The starting design is a nanobody directed at an AraC family transcriptional regulator from Betaproteobacteria.

Target sequence: MTLYSTFEAFKAAAEEEGFDEVLVREWGPLHETAEHEHPFDVRAQMVSGDFWLTLNGQTQHLKPGDTFRVPRHTRHSEKYGPAGATFWAARAN

Starting nanobody: QVQLVESGGRLVQTGGSLRLSCAASGDTSSVNAMGWFRQAPGKEREFVAAIFLSDGSTYYADSVAGRFTISRDNAKNTVALQMNSLKPEDTAIYYCAAGVNLSPRSSYAYWGQGTQVTVSS

Co-folded model of the target and the binder:
Amino acid sequence: MTLYSTFEAFKAAAEEEGFDEVLVREWGPLHETAEHEHPFDVRAQMVSGDFWLTLNGQTQHLKPGDTFRVPRHTRHSEKYGPAGATFWAARAN
Amino acid sequence: QVQLVESGGRLVQTGGSLRLSCAASGDTSSVNAMGWFRQAPGKEREFVAAIFLSDGSTYYADSVAGRFTISRDNAKNTVALQMNSLKPEDTAIYYCAAGVNLSPRSSYAYWGQGTQVTVSS
């Protein structure tokens, strides 16, 4: 997956690929979510902080420059580092 | 309110070991996670380790994985960072943090004052 240096470049590329909602997600320090799922696909690029995504029984440590996907209807949970995290997210509704 | 006090930072030789401690006091029942963060001179703060109290899961920065261990000392409100095989690049002020979820989408962190760790070659 191509890494982008600006949100505008990420957004433009995501829209060309058919994603219809592109946004900046900011998460606070040491935040934890319950296991949940979404009715939309997510493709994202980490911008800052630390994020641990648990999906299908496996946990990924995501750092700035890493990319990740959460397919629709996939149960997952999230944990964030002491500085929180920011990522750019593209959704396909 | 939660108050955090770090202790244990000092000068050690390369290859040595050190244990940092962080004591939480005040309204600690709302704390859901604790962690360590460090800042070296001329560098940005970086994540070191975190422990989530809901399931006891632990997480580490790649630079310290296998060398550092975060643990909760018994059932009390103390978190420790065991630091082994220390390197000069581990030199930093180490900060303890405690996280509280405010809502499904927001959290707040309390921070300690920091404790200095210096690793000489």

Residues are numbered sequentially along each chain, not by an antibody scheme. All structures and outcomes here come from computation, and none has been measured in an assay.

The binder sits over the target loop running from G28 to E32. In CDR1, N32 hydrogen-bonds to the backbone of target L30, and A33 rests against its side chain. In CDR2, F52 lies across target L30, E32 and K79, S54 hydrogen-bonds to target E32, D55 forms a salt bridge with target K79, and Y59 reaches target W52 and K79. CDR3 gathers around target H31, while framework aromatics cover target P82.

Carrying N101Q+S103G, the binder is predicted to interact more strongly with the target than the starting design does. In CDR3, Q101 gives up the asparagine's hydrogen bond to target H31 but still lies against that ring and bonds to the backbone of target E32. Position 103 only grazes target H31 either way. The pose shifts, loosening some framework contacts, while binder N32 gains a bond to target E32, A50 meets target L30, and S106 bonds to the backbone of target G28. A closer fit to the loop may explain the gain, though neither mutation can be credited alone. This becomes the working design.

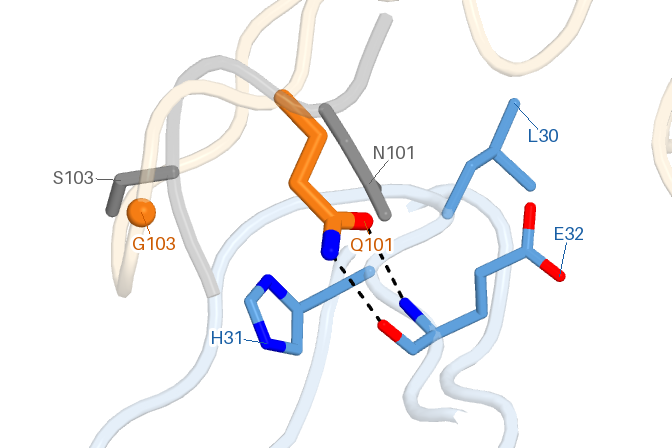
N101Q+S103G near target L30, H31 and E32, with old side chains in gray, new ones in orange and target residues in blue. Here and below, any dashes link polar atoms that lie close in one sampled model; the text goes by what most predictions agree on, which may be fewer bonds.

R105Q is predicted to be very unfavorable for binding. The CDR3 arginine only brushes target H31, yet with glutamine the binder cannot be placed reliably. The contacts do not explain so large a loss.

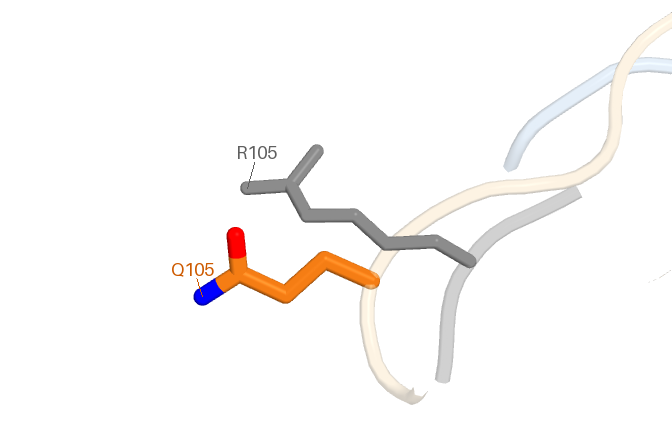
R105Q, with no target residue close enough to be drawn.

In the A33F+S106Y variant, modelled recognition of the target is far poorer than in the working design, and no dependable pose emerges. Binder A33 lies against target L30, while S106 bonds to the backbone of target G28 and P29 and touches H31. Both are small residues close to the loop, so an aromatic ring at either position may not fit.

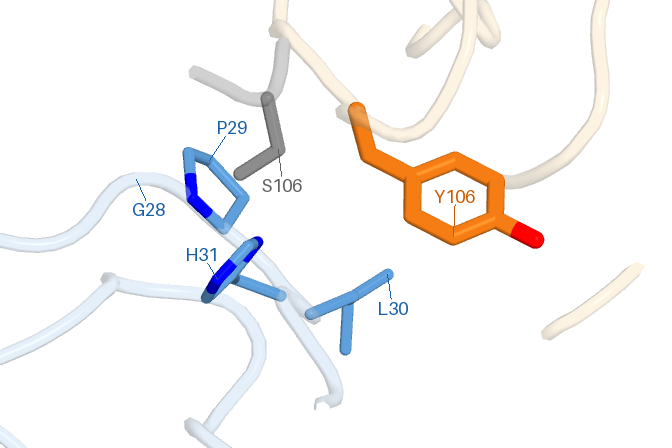
S106Y beside target G28, P29, L30 and H31.

With Q101N+S106T, the predicted interaction is weaker than that of the working design. N101 recovers its hydrogen bond to target H31, but T106 loses the serine's bonds to the backbone of target G28 and P29. The pose shifts, restoring some framework contacts while binder N32 lets go of target E32, A50 of target L30, and Y108 of target P29. Threonine keeps a hydroxyl, but its extra methyl may hinder a close approach; the reversion at 101 could also be responsible.

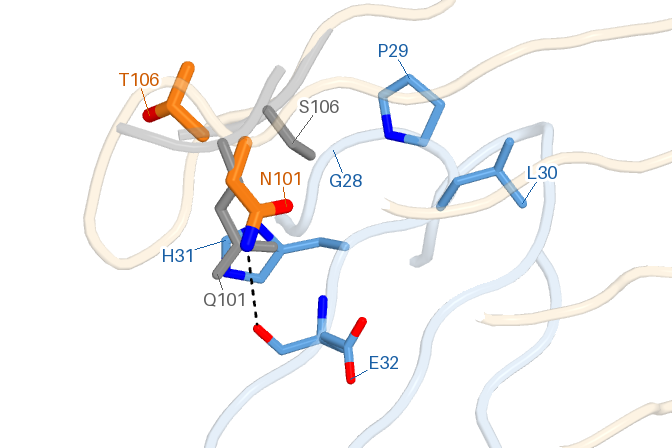
Q101N+S106T along the target loop from G28 to E32.

A33T+S54G is expected to be highly unfavorable for binding, and the complex has no trustworthy pose. Threonine puts a branched, polar group where alanine meets target L30, and glycine removes the CDR2 hydroxyl that bonds to target E32. Either could account for the loss.

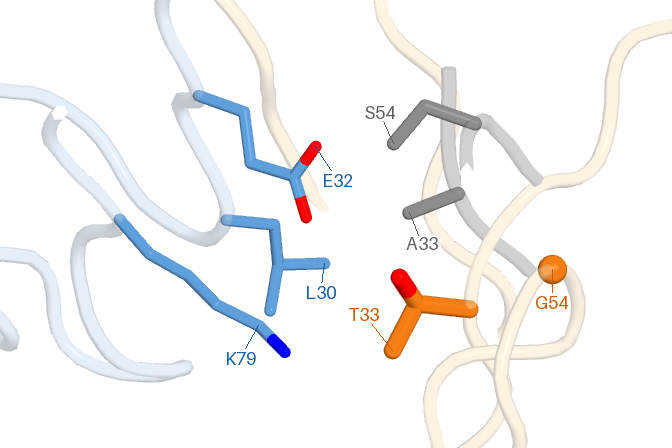
A33T+S54G with target L30, E32 and K79.

In the S57T+P104G variant, predicted recognition improves over the working design. In CDR2, T57 leans on target K79 as the serine does, with an added methyl that may suit the lysine's hydrocarbon stem. In CDR3, proline skims target W27 and H31, and glycine skims only H31. Better packing or a freer loop could help, but the contacts change too little to say. Both mutations are carried forward.

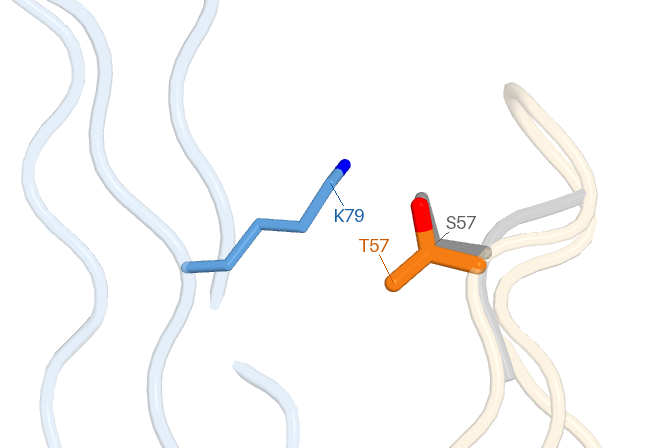
S57T next to target K79.

Carrying G99N, the binder forms a stronger computed interaction than the working design. Glycine at this CDR3 position has no steady contact, whereas asparagine hydrogen-bonds to the backbone of target P29 and nestles against L30. A short, neutral amide appears well suited to reaching the main chain beside the leucine. G99N joins the working design.

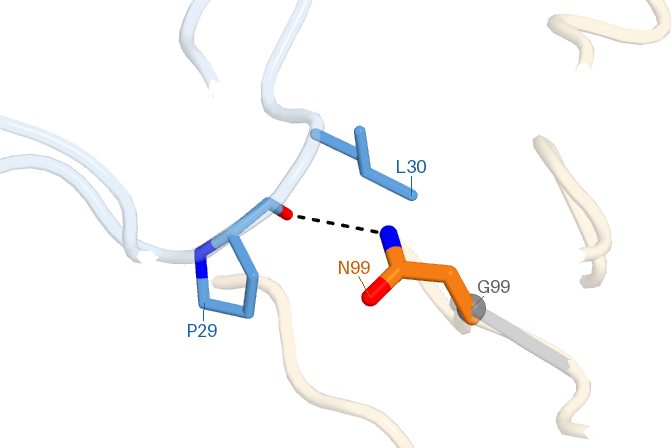
G99N beside target P29 and L30.

G104S is predicted to be roughly neutral for binding. Serine, like glycine, makes only glancing contact with target W27 and H31, which suggests that this position does not strictly need glycine's flexibility. The working design keeps G104.

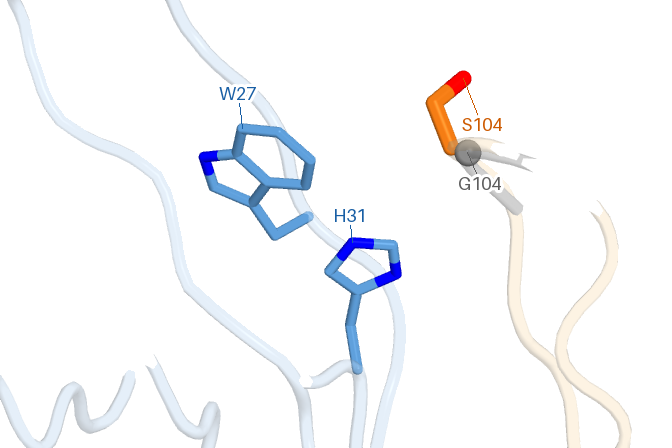
G104S near target W27 and H31.

In the F52Y+Y108R variant, predicted recognition is much poorer than in the working design. Binder Y52 keeps the phenylalanine's contacts and adds a hydrogen bond to the backbone of target Y80. In CDR3, Y108 covers target P29 and L30 and bonds to the backbone of P82, whereas R108 finds no steady partner. Binder S106 also loses its hold on the loop, and R105 moves toward target E26 and W27, close to the like charge of R25. Losing the ring at 108 is a plausible cause, but the pairing leaves that unproven.

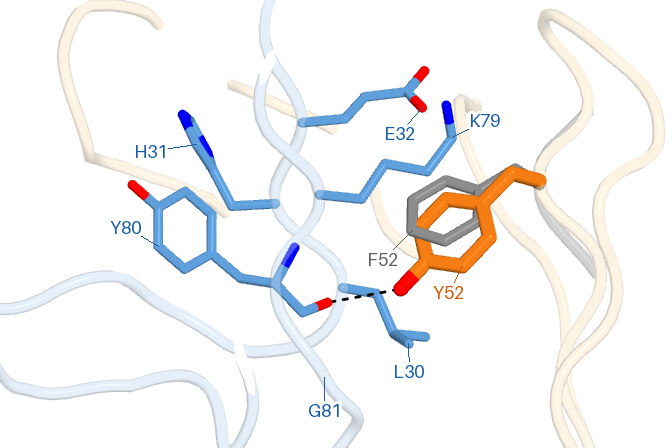
F52Y among target L30, E32, K79 and Y80.

With N32D, the modelled interaction is weaker than that of the working design. The binder's asparagine bonds to both the backbone of target L30 and the side chain of target E32. Aspartate has nearly the same shape but cannot donate those hydrogen bonds, and it sets a negative charge beside the glutamate. Both effects probably contribute.

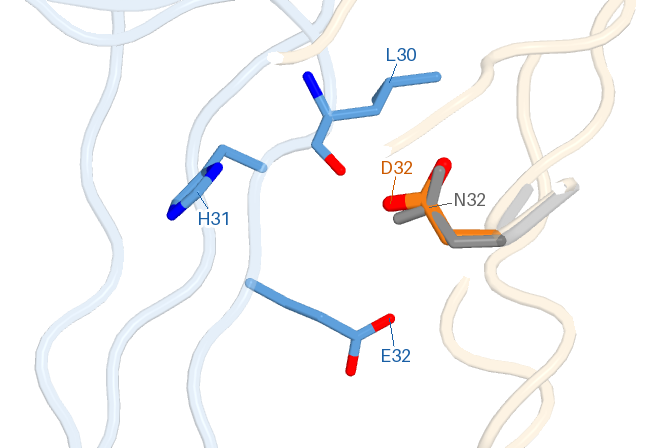
N32D with target L30, H31 and E32.

A33Q+Y108R is predicted to be strongly unfavorable for binding, leaving the binder without a reliable placement. Glutamine needs more room than alanine beside target L30, and arginine replaces the ring covering target P29 and L30. Both put long polar side chains against a nonpolar patch, and their effects cannot be separated.

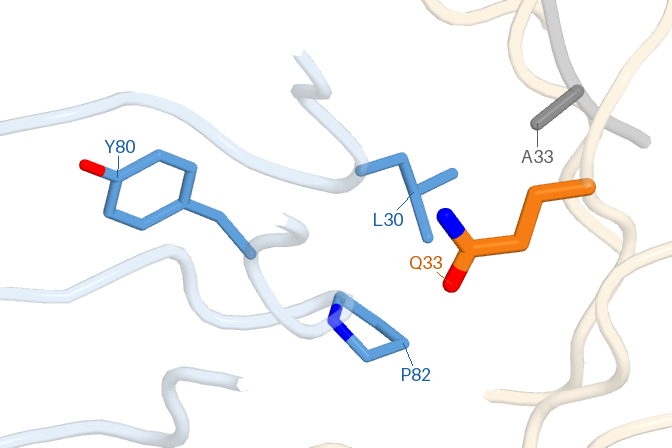
A33Q near target L30, Y80 and P82.

In the Y108F variant, computed recognition is about equal to that of the working design. Phenylalanine loses the hydrogen bond to the backbone of target P82 but lies against that proline as well as target P29 and L30. The ring therefore seems to matter more than the hydroxyl. Y108 stays.

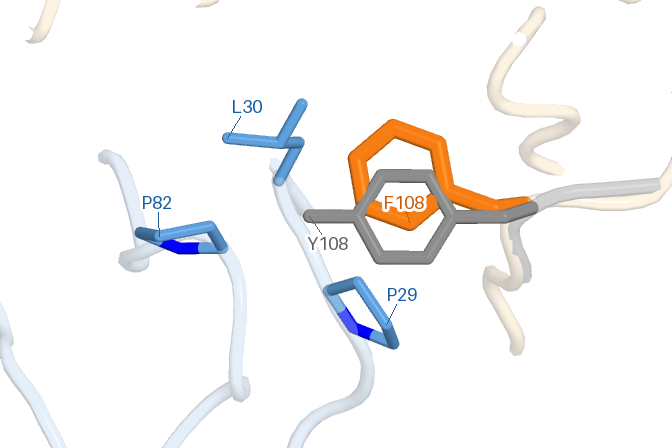
Y108F against target P29, L30 and P82.

Carrying S107V, the binder is expected to interact about as well as the working design. Either side chain at this CDR3 position only grazes target P29, and neighbouring S106 trades a backbone bond at target G28 for one at H31. The position appears peripheral, and the mutation is not kept.

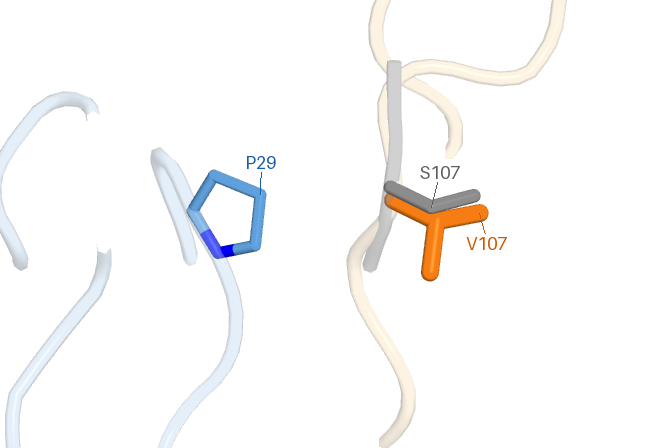
S107V near target P29.

A50K+Y59R is very unfavorable for predicted binding, and no convincing pose is found. In CDR2, A50 touches target L30, and Y59 spans target L30 and W52. The mutations bring long, positive side chains to this hydrophobic surface, not far from target K79, so crowding, burial of charge and repulsion are all possible causes.

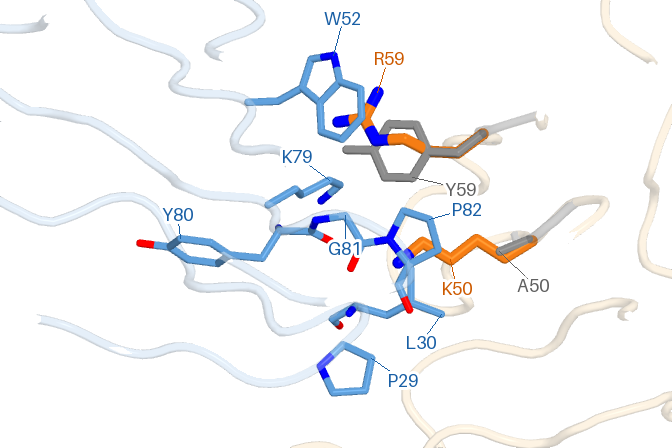
A50K+Y59R laid onto the earlier design's pose, with target L30, W52, K79 and P82 among the residues drawn.

In the N99E+Q101N variant, modelled recognition falls far below that of the working design. E99 still touches target L30, and also P29, but a carboxylate cannot donate the asparagine's hydrogen bond to the backbone. N101 loses the bond to the backbone of target E32 and hardly reaches H31. Binder N32 also releases target E32, and S106 swaps its backbone bonds for one to target H31. The loss probably reflects this disrupted network, to which either mutation may contribute.

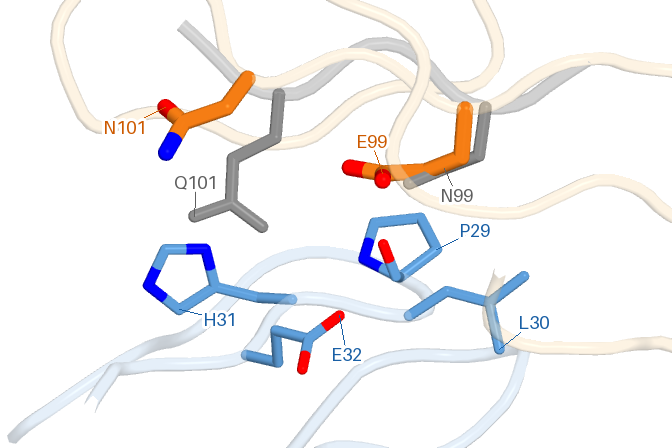
N99E+Q101N beside target P29, L30, H31 and E32.

With Y59Q+N99D, the predicted interaction is far weaker than that of the working design, and the pose cannot be trusted. Glutamine removes the ring that meets target L30 and W52, while aspartate replaces the donor to the backbone of target P29 with a negative charge. This fits a preference for a neutral donor at 99, although neither acidic residue is tested alone.

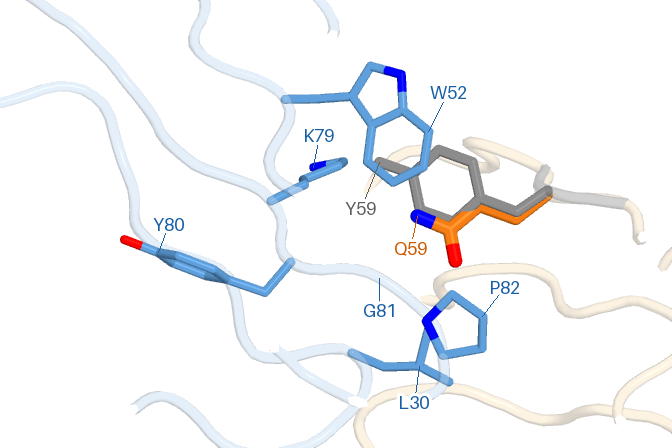
Y59Q laid onto the earlier design's pose, near target L30, W52, K79 and P82.

F52V is predicted to be highly unfavorable for binding. The binder's phenylalanine spans target L30, E32 and K79, while valine scarcely reaches L30. Binder Y59 picks up target P82, but N32, A50 and T57 lose contacts with target E32, L30 and K79 respectively. The large ring seems to support the surrounding interface as well as supplying its own packing.

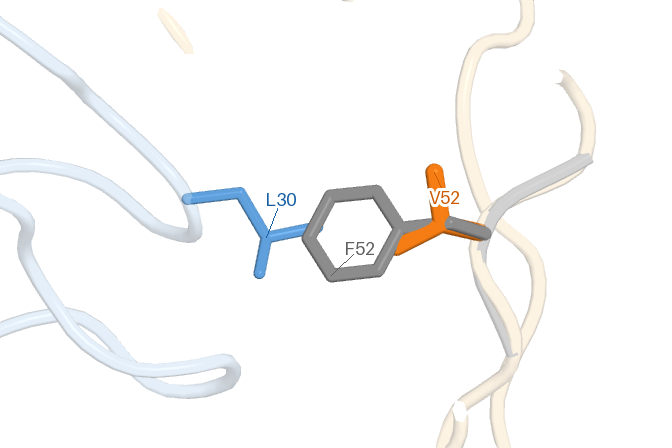
F52V near target L30, with the old binder laid onto the new pose.

The best design overall carries S57T+G99N+N101Q+S103G+P104G. It has a confidently modelled interface and is predicted to bind far better than the starting design.

Final nanobody: QVQLVESGGRLVQTGGSLRLSCAASGDTSSVNAMGWFRQAPGKEREFVAAIFLSDGTTYYADSVAGRFTISRDNAKNTVALQMNSLKPEDTAIYYCAANVQLGGRSSYAYWGQGTQVTVSS

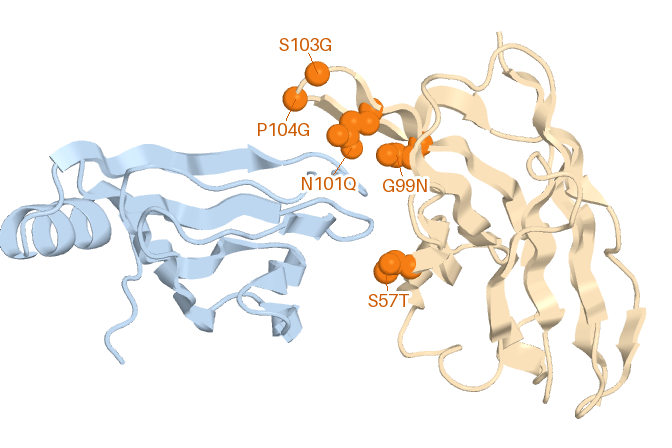
The final complex, with the target in pale blue, the binder in pale orange and side chains that differ from the start as orange spheres.

The predictions favor a binder that surrounds target L30 with nonpolar surface and hydrogen-bonds to the loop on either side. The packing comes from aromatic rings at binder positions 52, 59 and 108, with alanines at 33 and 50. Support is most direct for F52, and at 108 phenylalanine serves about as well as tyrosine. The hydrogen bonds come from neutral polar side chains: N32 and S54 toward target E32, and N99, Q101 and S106 toward the loop's backbone. Binder D55 and T57 meet target K79, while positions 104 and 107 tolerate the modest changes tried.

The predictions argue against an acid at binder position 32, shrinking F52, and replacing R105 with glutamine despite its slight contact. On the less certain evidence of paired mutations, they also disfavor acids at 99, larger side chains at 33, 50 and 106, and long polar or charged residues in place of the rings at 59 and 108.